# Nanobody substitutions at the interface with a DUF2325 protein

The starting design was a 125-residue nanobody modelled against a DUF2325 domain-containing protein from Priestia koreensis.

Starting design: QVQLVETGGGLVQAGGSLRLSCAASGRTFSIKIMAWFRQAPGTEREFVALIVGPRFEEYADSVKGRFVISRDNDKNMAYLQMNSLKSEDTAIYYCGASDSFILSIDDWEKFIDYWGQGTQVTVSS

Target: MKKTVAIFGGDKESTYKQLGKKNGCDVLFHNGKARNGGTVKAFQPLVNKADFCIVLLGSIGHISQDLIKELGKELGKPVIFQPGKGVSAALRKGLELVEVV

Here is the predicted structure of the unmutated complex.
């Protein structure tokens, strides 16, 4: 079955979706900023719909990081905290991880 | 509500091998990740290896190719096979476990929920 990843942070939505397409994975995106709805109310549906999440460090504030961490724990979803570079590697790592969870 | 106990530490000559064991007890069904960390005197505790399920493994660069983590969920055990040991591997080795599938490339310790008391590994030349 095709997997869905939620990517939080950064500003390269089209790049992330292209990486997902290349790996057979649908991508949901939110930049994680509060003024763009970066709250539990906005994050929860994305975490819930996704099979796993990637949080791009350096592109998202600590409050949003903590919210996504807690949502991942609550909803039983893998969450990978990744430095800004290495999104492609994080995606492949997440796809491996989801197969064992 | 989970207790972790490490065994298998000791004194070994450089180039030798040791196998560490971590026995989990208590509410072990909640454990998602098992991991090994180590701390040498005067340093911060550092990540060594982790395992999720039967085959998802991650290693610190310093131990790749020499150490192998494994897990036996039926026995609630994790193992660390340490080969080609070097003096810089001397440390107290800690078993860690997590109730969640949260992974962090730079700060693994932040997401560990349970810790063992550690077992000393000393590598002599």
């Amino acid at each position: 079955m095709k997997k869905t990843v939620a990517i939080f942070g950064g500003d390269k939505e089209s790049t992330y979706k292209q990486l997902g397409k290349k790996n057979g994975c649908d991508v949901l995106f939110h930049n994680g900023k509060a003024r763009n709805g970066g709250t539990v109310k906005a994050f929860q549906p994305l975490v819930n719909k996704a099979d796993f999440c990637i949080v791009l460090l350096g592109s998202i504030g600590h409050i949003s990081q903590d919210l996504i961490k807690e949502l991942g724990k609550e909803l039983g979803k893998p969450v990978i905290f990744q430095p800004g570079k290495g999104v492609s590697a994080a995606l492949r790592k997440g796809l491996e991880l989801v197969e064992v969870v | 509500q989970v207790q972790l106990v490490e065994t298998g530490g000791g004194l070994v000559q450089a180039g030798g091998s040791l196998r560490l064991s971590c026995a989990a007890s208590g509410r072990t069904f909640s454990i998602k990740i098992m991991a090994w960390f180590r701390q040498a005197p005067g340093t911060e505790r550092e990540f060594v290896a982790l395992i999720v399920g039967p085959r998802f493994e991650e290693y610190a660069d310093s131990v790749k190719g020499r150490f192998v983590i494994s897990r036996d969920n039926d026995k609630n055990m994790a193992y660390l096979q340490m080969n080609s040991l070097k003096s810089e591997d001397t440390a107290i080795y800690y078993c860690g476990a997590s109730d969640s599938f949260i992974l962090s490339i730079d700060d693994w310790e932040k997401f560990i929920d349970y810790w063992g008391q550690g077992t000393q590994v000393t590598v002599s030349s």

Residues are numbered sequentially along each chain. All structures and effects were computed, and none was confirmed by experiment.

CDR3 lay along a target strand, with binder F101, L103 and I105 forming backbone hydrogen bonds to target V79 and F81. Binder I102 and F111 covered target F81 and the helical K69. From CDR2, V52, P54, R55, F56 and E58 met the target helix carrying K93, E96, L97 and V100. This design was the first template, meaning the best design so far, on which substitutions were made.

## 1. E58D

The predicted effect of E58D in CDR2 was negative. Aspartate kept the salt bridge to target K93 but lost glutamate's packing against it, and binder R55 lost contact with target V100. Side-chain length therefore seemed to matter even with the charge preserved.

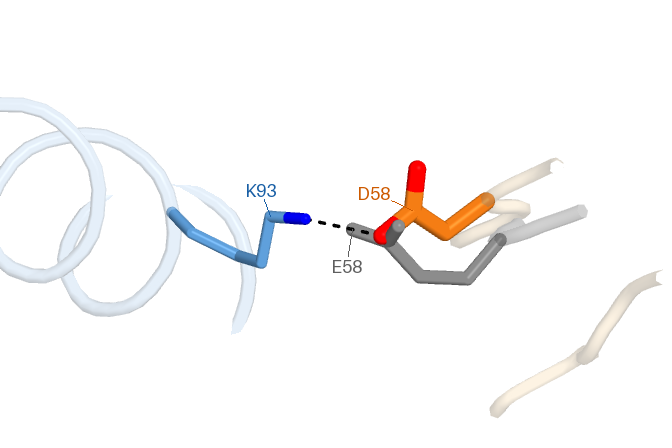
E58D is shown beside target K93, with the old side chain gray, the new one orange and the target blue. In every panel, a dashed line is a polar contact in that particular model; the text counts only contacts that most of the models share.

## 2. F56Y/F111Y

F56Y/F111Y was expected to give a weaker binder. Both rings gained a hydroxyl and kept their target partners: K93, E96 and L97 for Y56, and K69 and F81 for Y111. Binder P54 lost target V100. Added polarity may have been costly, but neither substitution was tested alone.

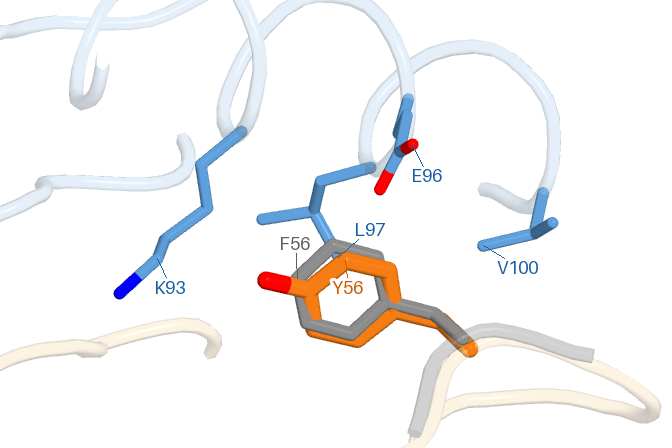
F56Y is shown with target K93, E96, L97 and V100.

## 3. D106W

D106W in CDR3 left the prediction essentially unchanged and was not kept. Aspartate had only grazed target P83, whereas tryptophan rested against it. Extra nonpolar contact here brought no evident benefit.

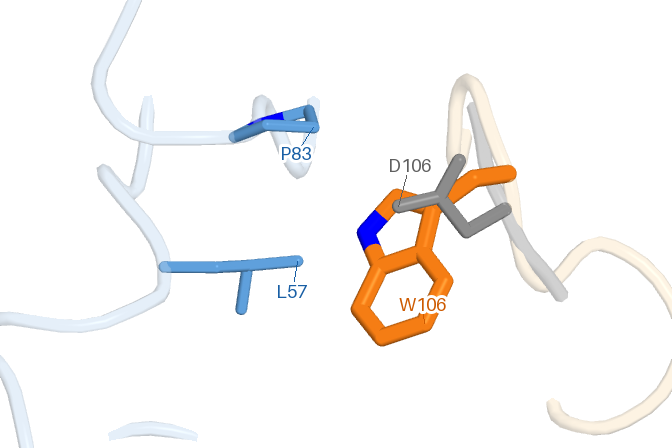
D106W is shown with target L57 and P83.

## 4. L103F

For L103F in CDR3, the predicted effect was negative. Phenylalanine retained the backbone bonds to target V79 and F81 and the contact with L97, and also reached I80. The rigid ring may have fitted between strand and helix less comfortably than leucine.

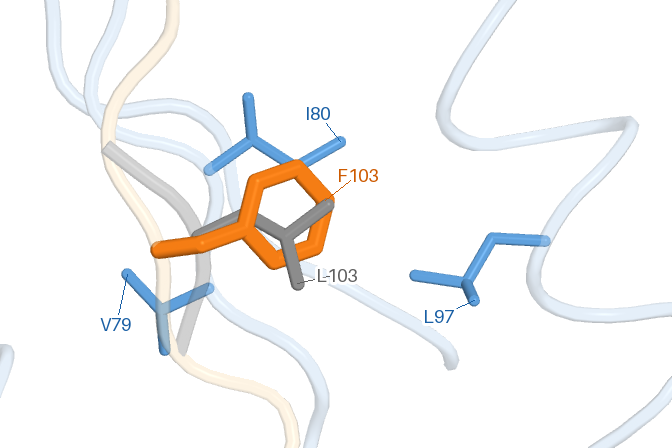
L103F is shown with target V79, I80 and L97.

## 5. F56Y/L103V

The F56Y/L103V design was expected to be a weaker binder. Y56 exchanged target K93 for V100, while V103 kept leucine's interactions and added target I80. Binder P54 and E58 lost their packing against target V100 and K93, respectively, suggesting a poorer fit along the helix. The contribution of each substitution remained unresolved.

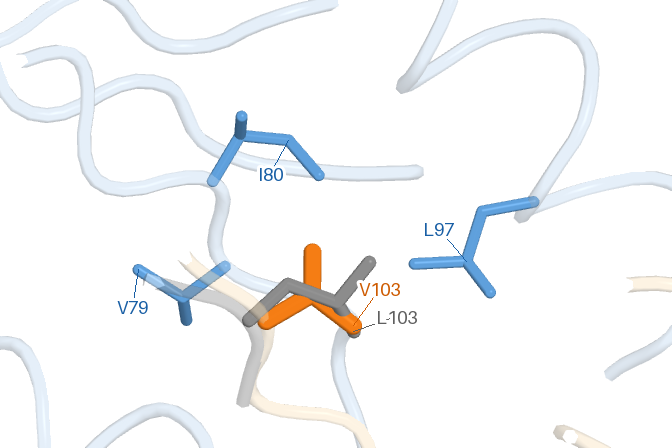
L103V is shown with target V79, I80 and L97.

## 6. F56Q/S100T

F56Q/S100T had a strongly negative predicted effect. In the template, F56 lay across target K93, E96 and L97, and S100 touched target K73, but the variant could not be placed reliably. Either losing the aromatic face or adding a branched side chain could have been responsible.

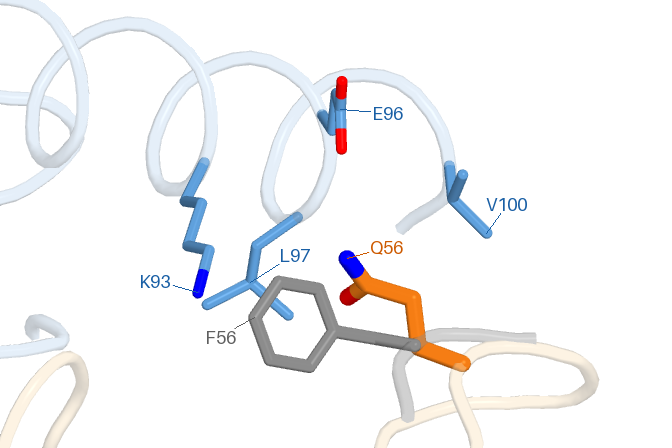
F56Q is shown with target K93, E96, L97 and V100.

## 7. S100E/S104M

The predicted effect of S100E/S104M in CDR3 was roughly neutral, so the template stayed. E100 added a salt bridge to the existing contact with target K73. M104 lay against target L57 and F81, where serine had only brushed F81. Binder I105 gained target I80, while P54 lost target V100. The added contacts gave no net advantage.

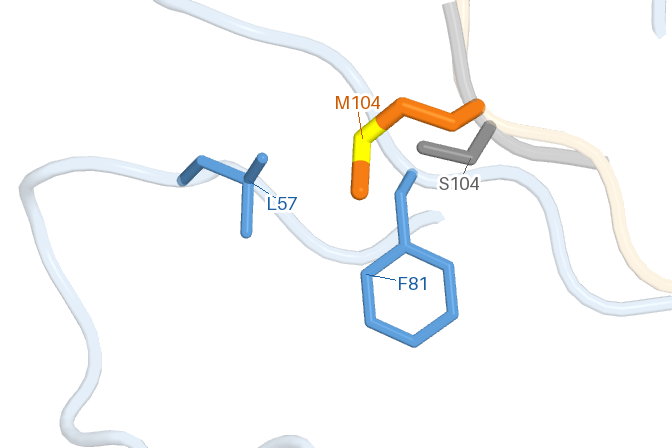
S104M is shown with target L57 and F81.

## 8. L103D

A much weaker binder was expected from L103D. Leucine had paired with the target strand and touched target L97, whereas aspartate yielded no dependable binding geometry. Burying a charge in this nonpolar setting was the likely cost.

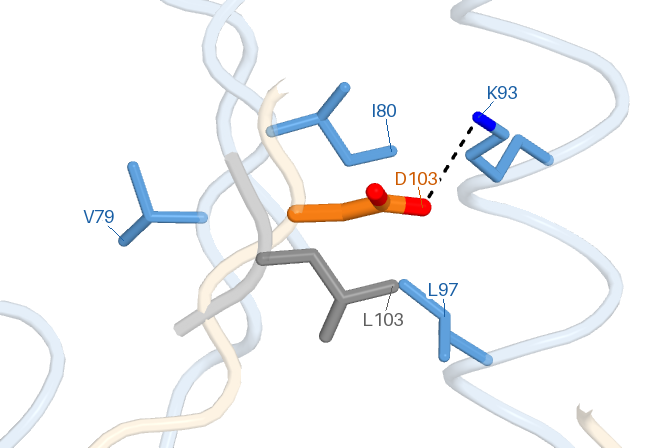
L103D is shown with target V79, I80, K93 and L97.

## 9. F101M

F101M in CDR3 had a negative predicted effect. Methionine preserved the contacts with target P78 and V101 and the backbone bond to V79, so the contacts did not explain the decline. A flat ring may suit the proline surface better than a flexible chain.

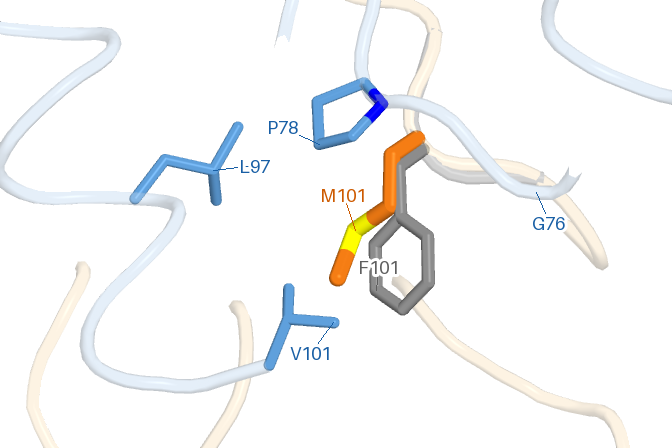
F101M is shown with target G76, P78, L97 and V101.

## 10. S100R

With S100R, the predicted effect was strongly negative. Serine had sat against target K73, and no reliable complex emerged with arginine. A long, positive side chain near target K69 and K73 could have caused repulsion, crowding or both.

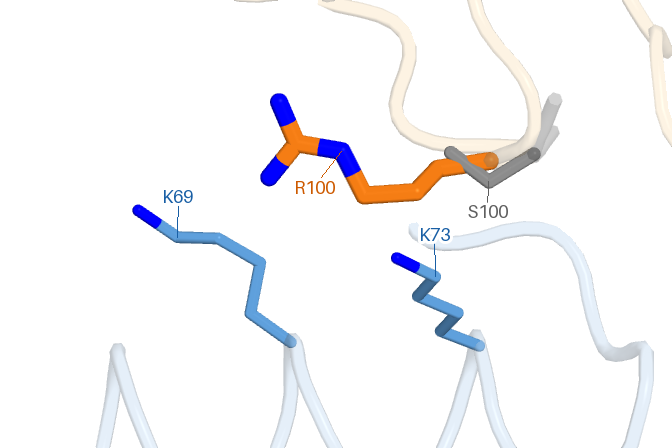
S100R is shown with target K69 and K73.

## 11. V52Y

V52Y in CDR2 was expected to produce a much weaker binder. Valine had contacted target L97, and tyrosine left the nanobody's placement uncertain. The ring probably exceeded the space beside the helix.

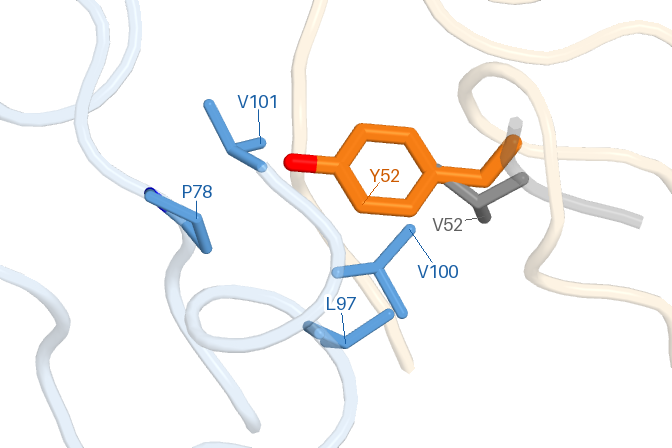
V52Y is shown with target P78, L97, V100 and V101.

## 12. S100E

Alone, S100E had a strongly negative predicted effect. Serine's contact with target K73 gave way to an unreliable complex, despite the complementary charge. Because arginine also fared badly, size or loop geometry may have mattered more than charge. Comparison with design 7 suggested that S104M had compensated for the glutamate, perhaps through its nonpolar contacts.

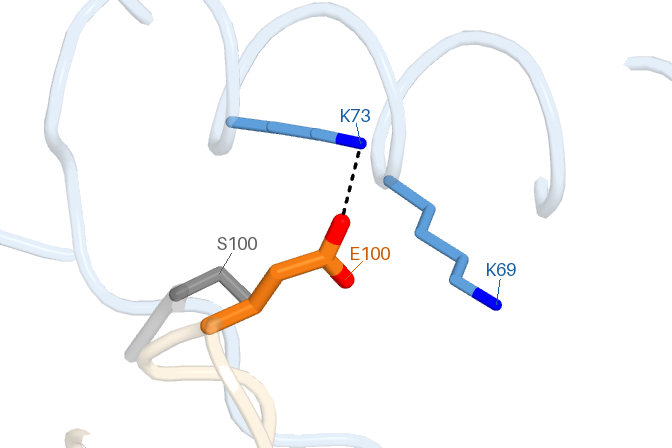
S100E is shown with target K69 and K73.

## 13. V52L

The V52L design was expected to be a weaker binder. Leucine still met target L97, but binder P54 lost target V100. Even modest extra bulk may have displaced CDR2, consistent with the larger penalty for tyrosine.

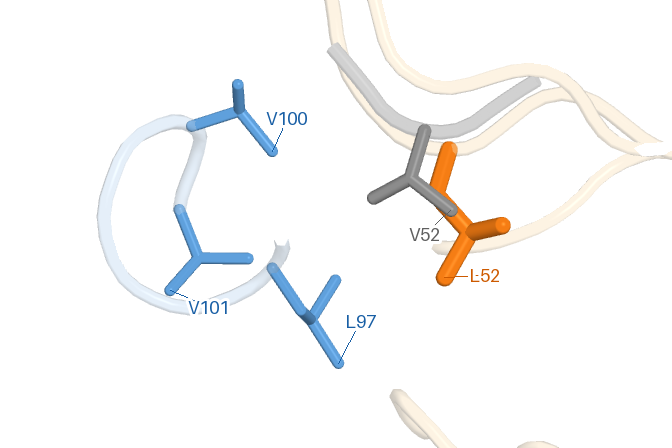
V52L is shown with target L97, V100 and V101.

## 14. F101Y

The predicted effect of F101Y was positive, and this design became the template. Like phenylalanine, tyrosine touched target P78 and V101 and bonded through its backbone to V79. These unchanged contacts did not explain the gain, although a hydroxyl could suit a partly exposed ring edge.

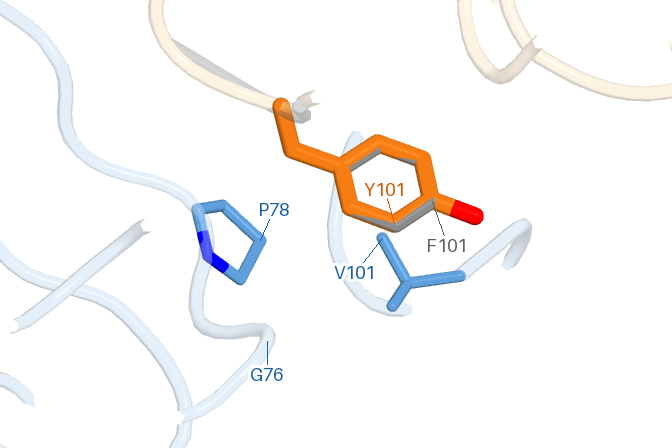
F101Y is shown with target G76, P78 and V101.

## 15. S100W/L103F

On the F101Y template, S100W/L103F had a strongly negative predicted effect. W100 remained against target K73, and F103 kept leucine's interactions while adding target I80. Binder V52 lost the contact with target V100 that it made in this template. L103F alone had cost less on the earlier template, suggesting that tryptophan's bulk added to the penalty.

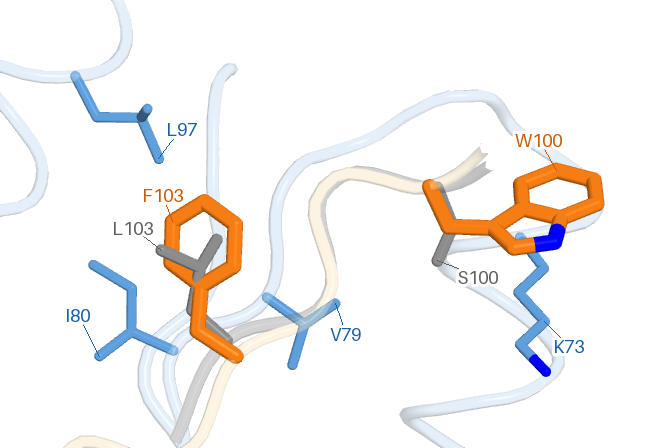
S100W and L103F are shown with target K73, V79, I80 and L97.

## 16. V52S/L103W

V52S/L103W was expected to yield a much weaker binder. Both original residues had touched target L97, and the variant had no trustworthy placement. Serine may have removed useful nonpolar surface while tryptophan crowded the strand pairing, but their effects were not separated.

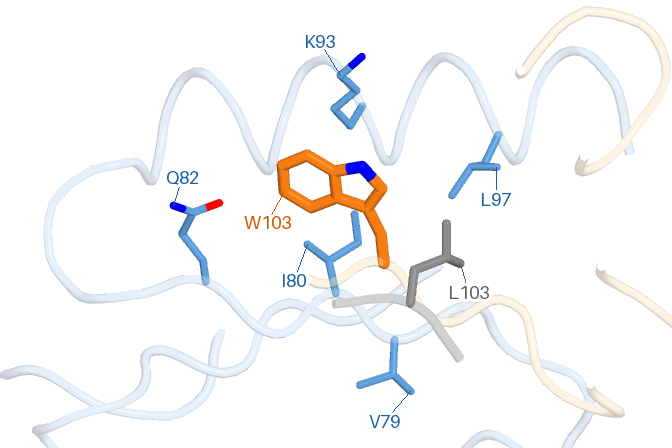
L103W is shown with target V79, I80, Q82, K93 and L97.

## 17. P54G/I105L

P54G/I105L was expected to give a stronger binder, and both substitutions joined F101Y in the template. Proline had touched target V100, whereas G54 made no persistent contact, and neighboring R55 gained a hydrogen bond to the backbone of target E99. L105 kept target P83 and reached K93, but lacked isoleucine's backbone bond to F81. Glycine's flexibility or leucine's shape could have helped, and neither was isolated.

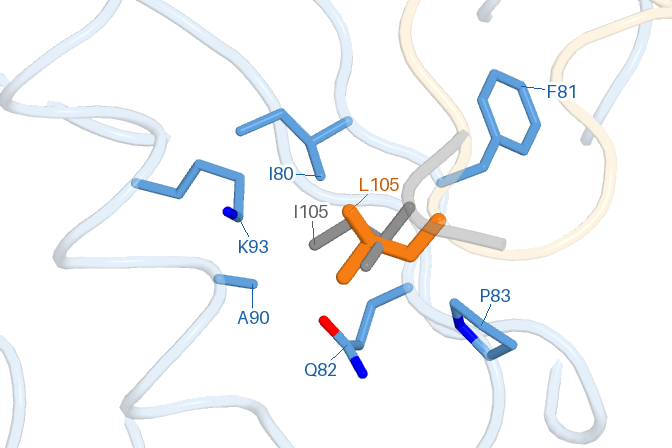
I105L is shown with target I80, F81, Q82, P83, A90 and K93.

## The final design and the target's preferences

The best design overall was P54G/F101Y/I105L. Its interface was modelled with confidence, and it was expected to be a stronger binder than the starting design.

Final design: QVQLVETGGGLVQAGGSLRLSCAASGRTFSIKIMAWFRQAPGTEREFVALIVGGRFEEYADSVKGRFVISRDNDKNMAYLQMNSLKSEDTAIYYCGASDSYILSLDDWEKFIDYWGQGTQVTVSS

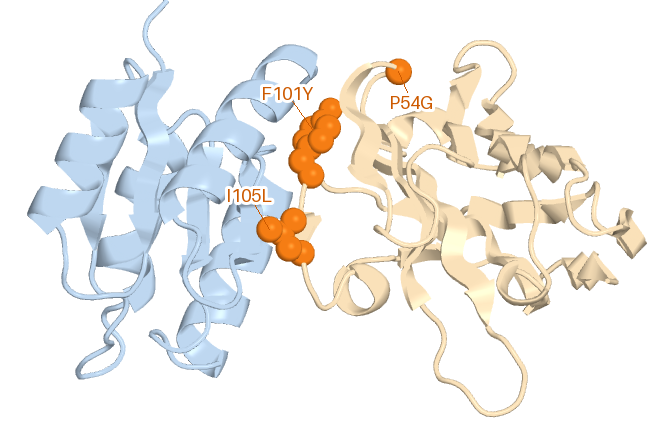
The final complex is shown with the target pale blue, the binder pale orange and side chains that differ from the start as orange spheres.

The predictions favored a CDR3 paired with the target strand at V79 and F81 through binder positions 101 and 103. Position 101 did best with an aromatic ring, particularly tyrosine, against target P78. Position 103 preferred leucine to a ring or a negative charge. Binder I102 and F111 supplied nonpolar cover for target F81, although neither was varied alone.

Along the target helix, the favored binder residues were a compact valine at 52, phenylalanine at 56 and a glutamate at 58 long enough to lie against target K93 while pairing with its charge. Glycine at 54 and leucine at 105 were supported only as a pair.

The predictions argued against extra bulk at binder positions 52 and 103, and against large or charged replacements for S100, where glutamate was tolerated only alongside S104M. Overall, they favored preserving the strand pairing and the close fit around target L97 over simply adding contacts.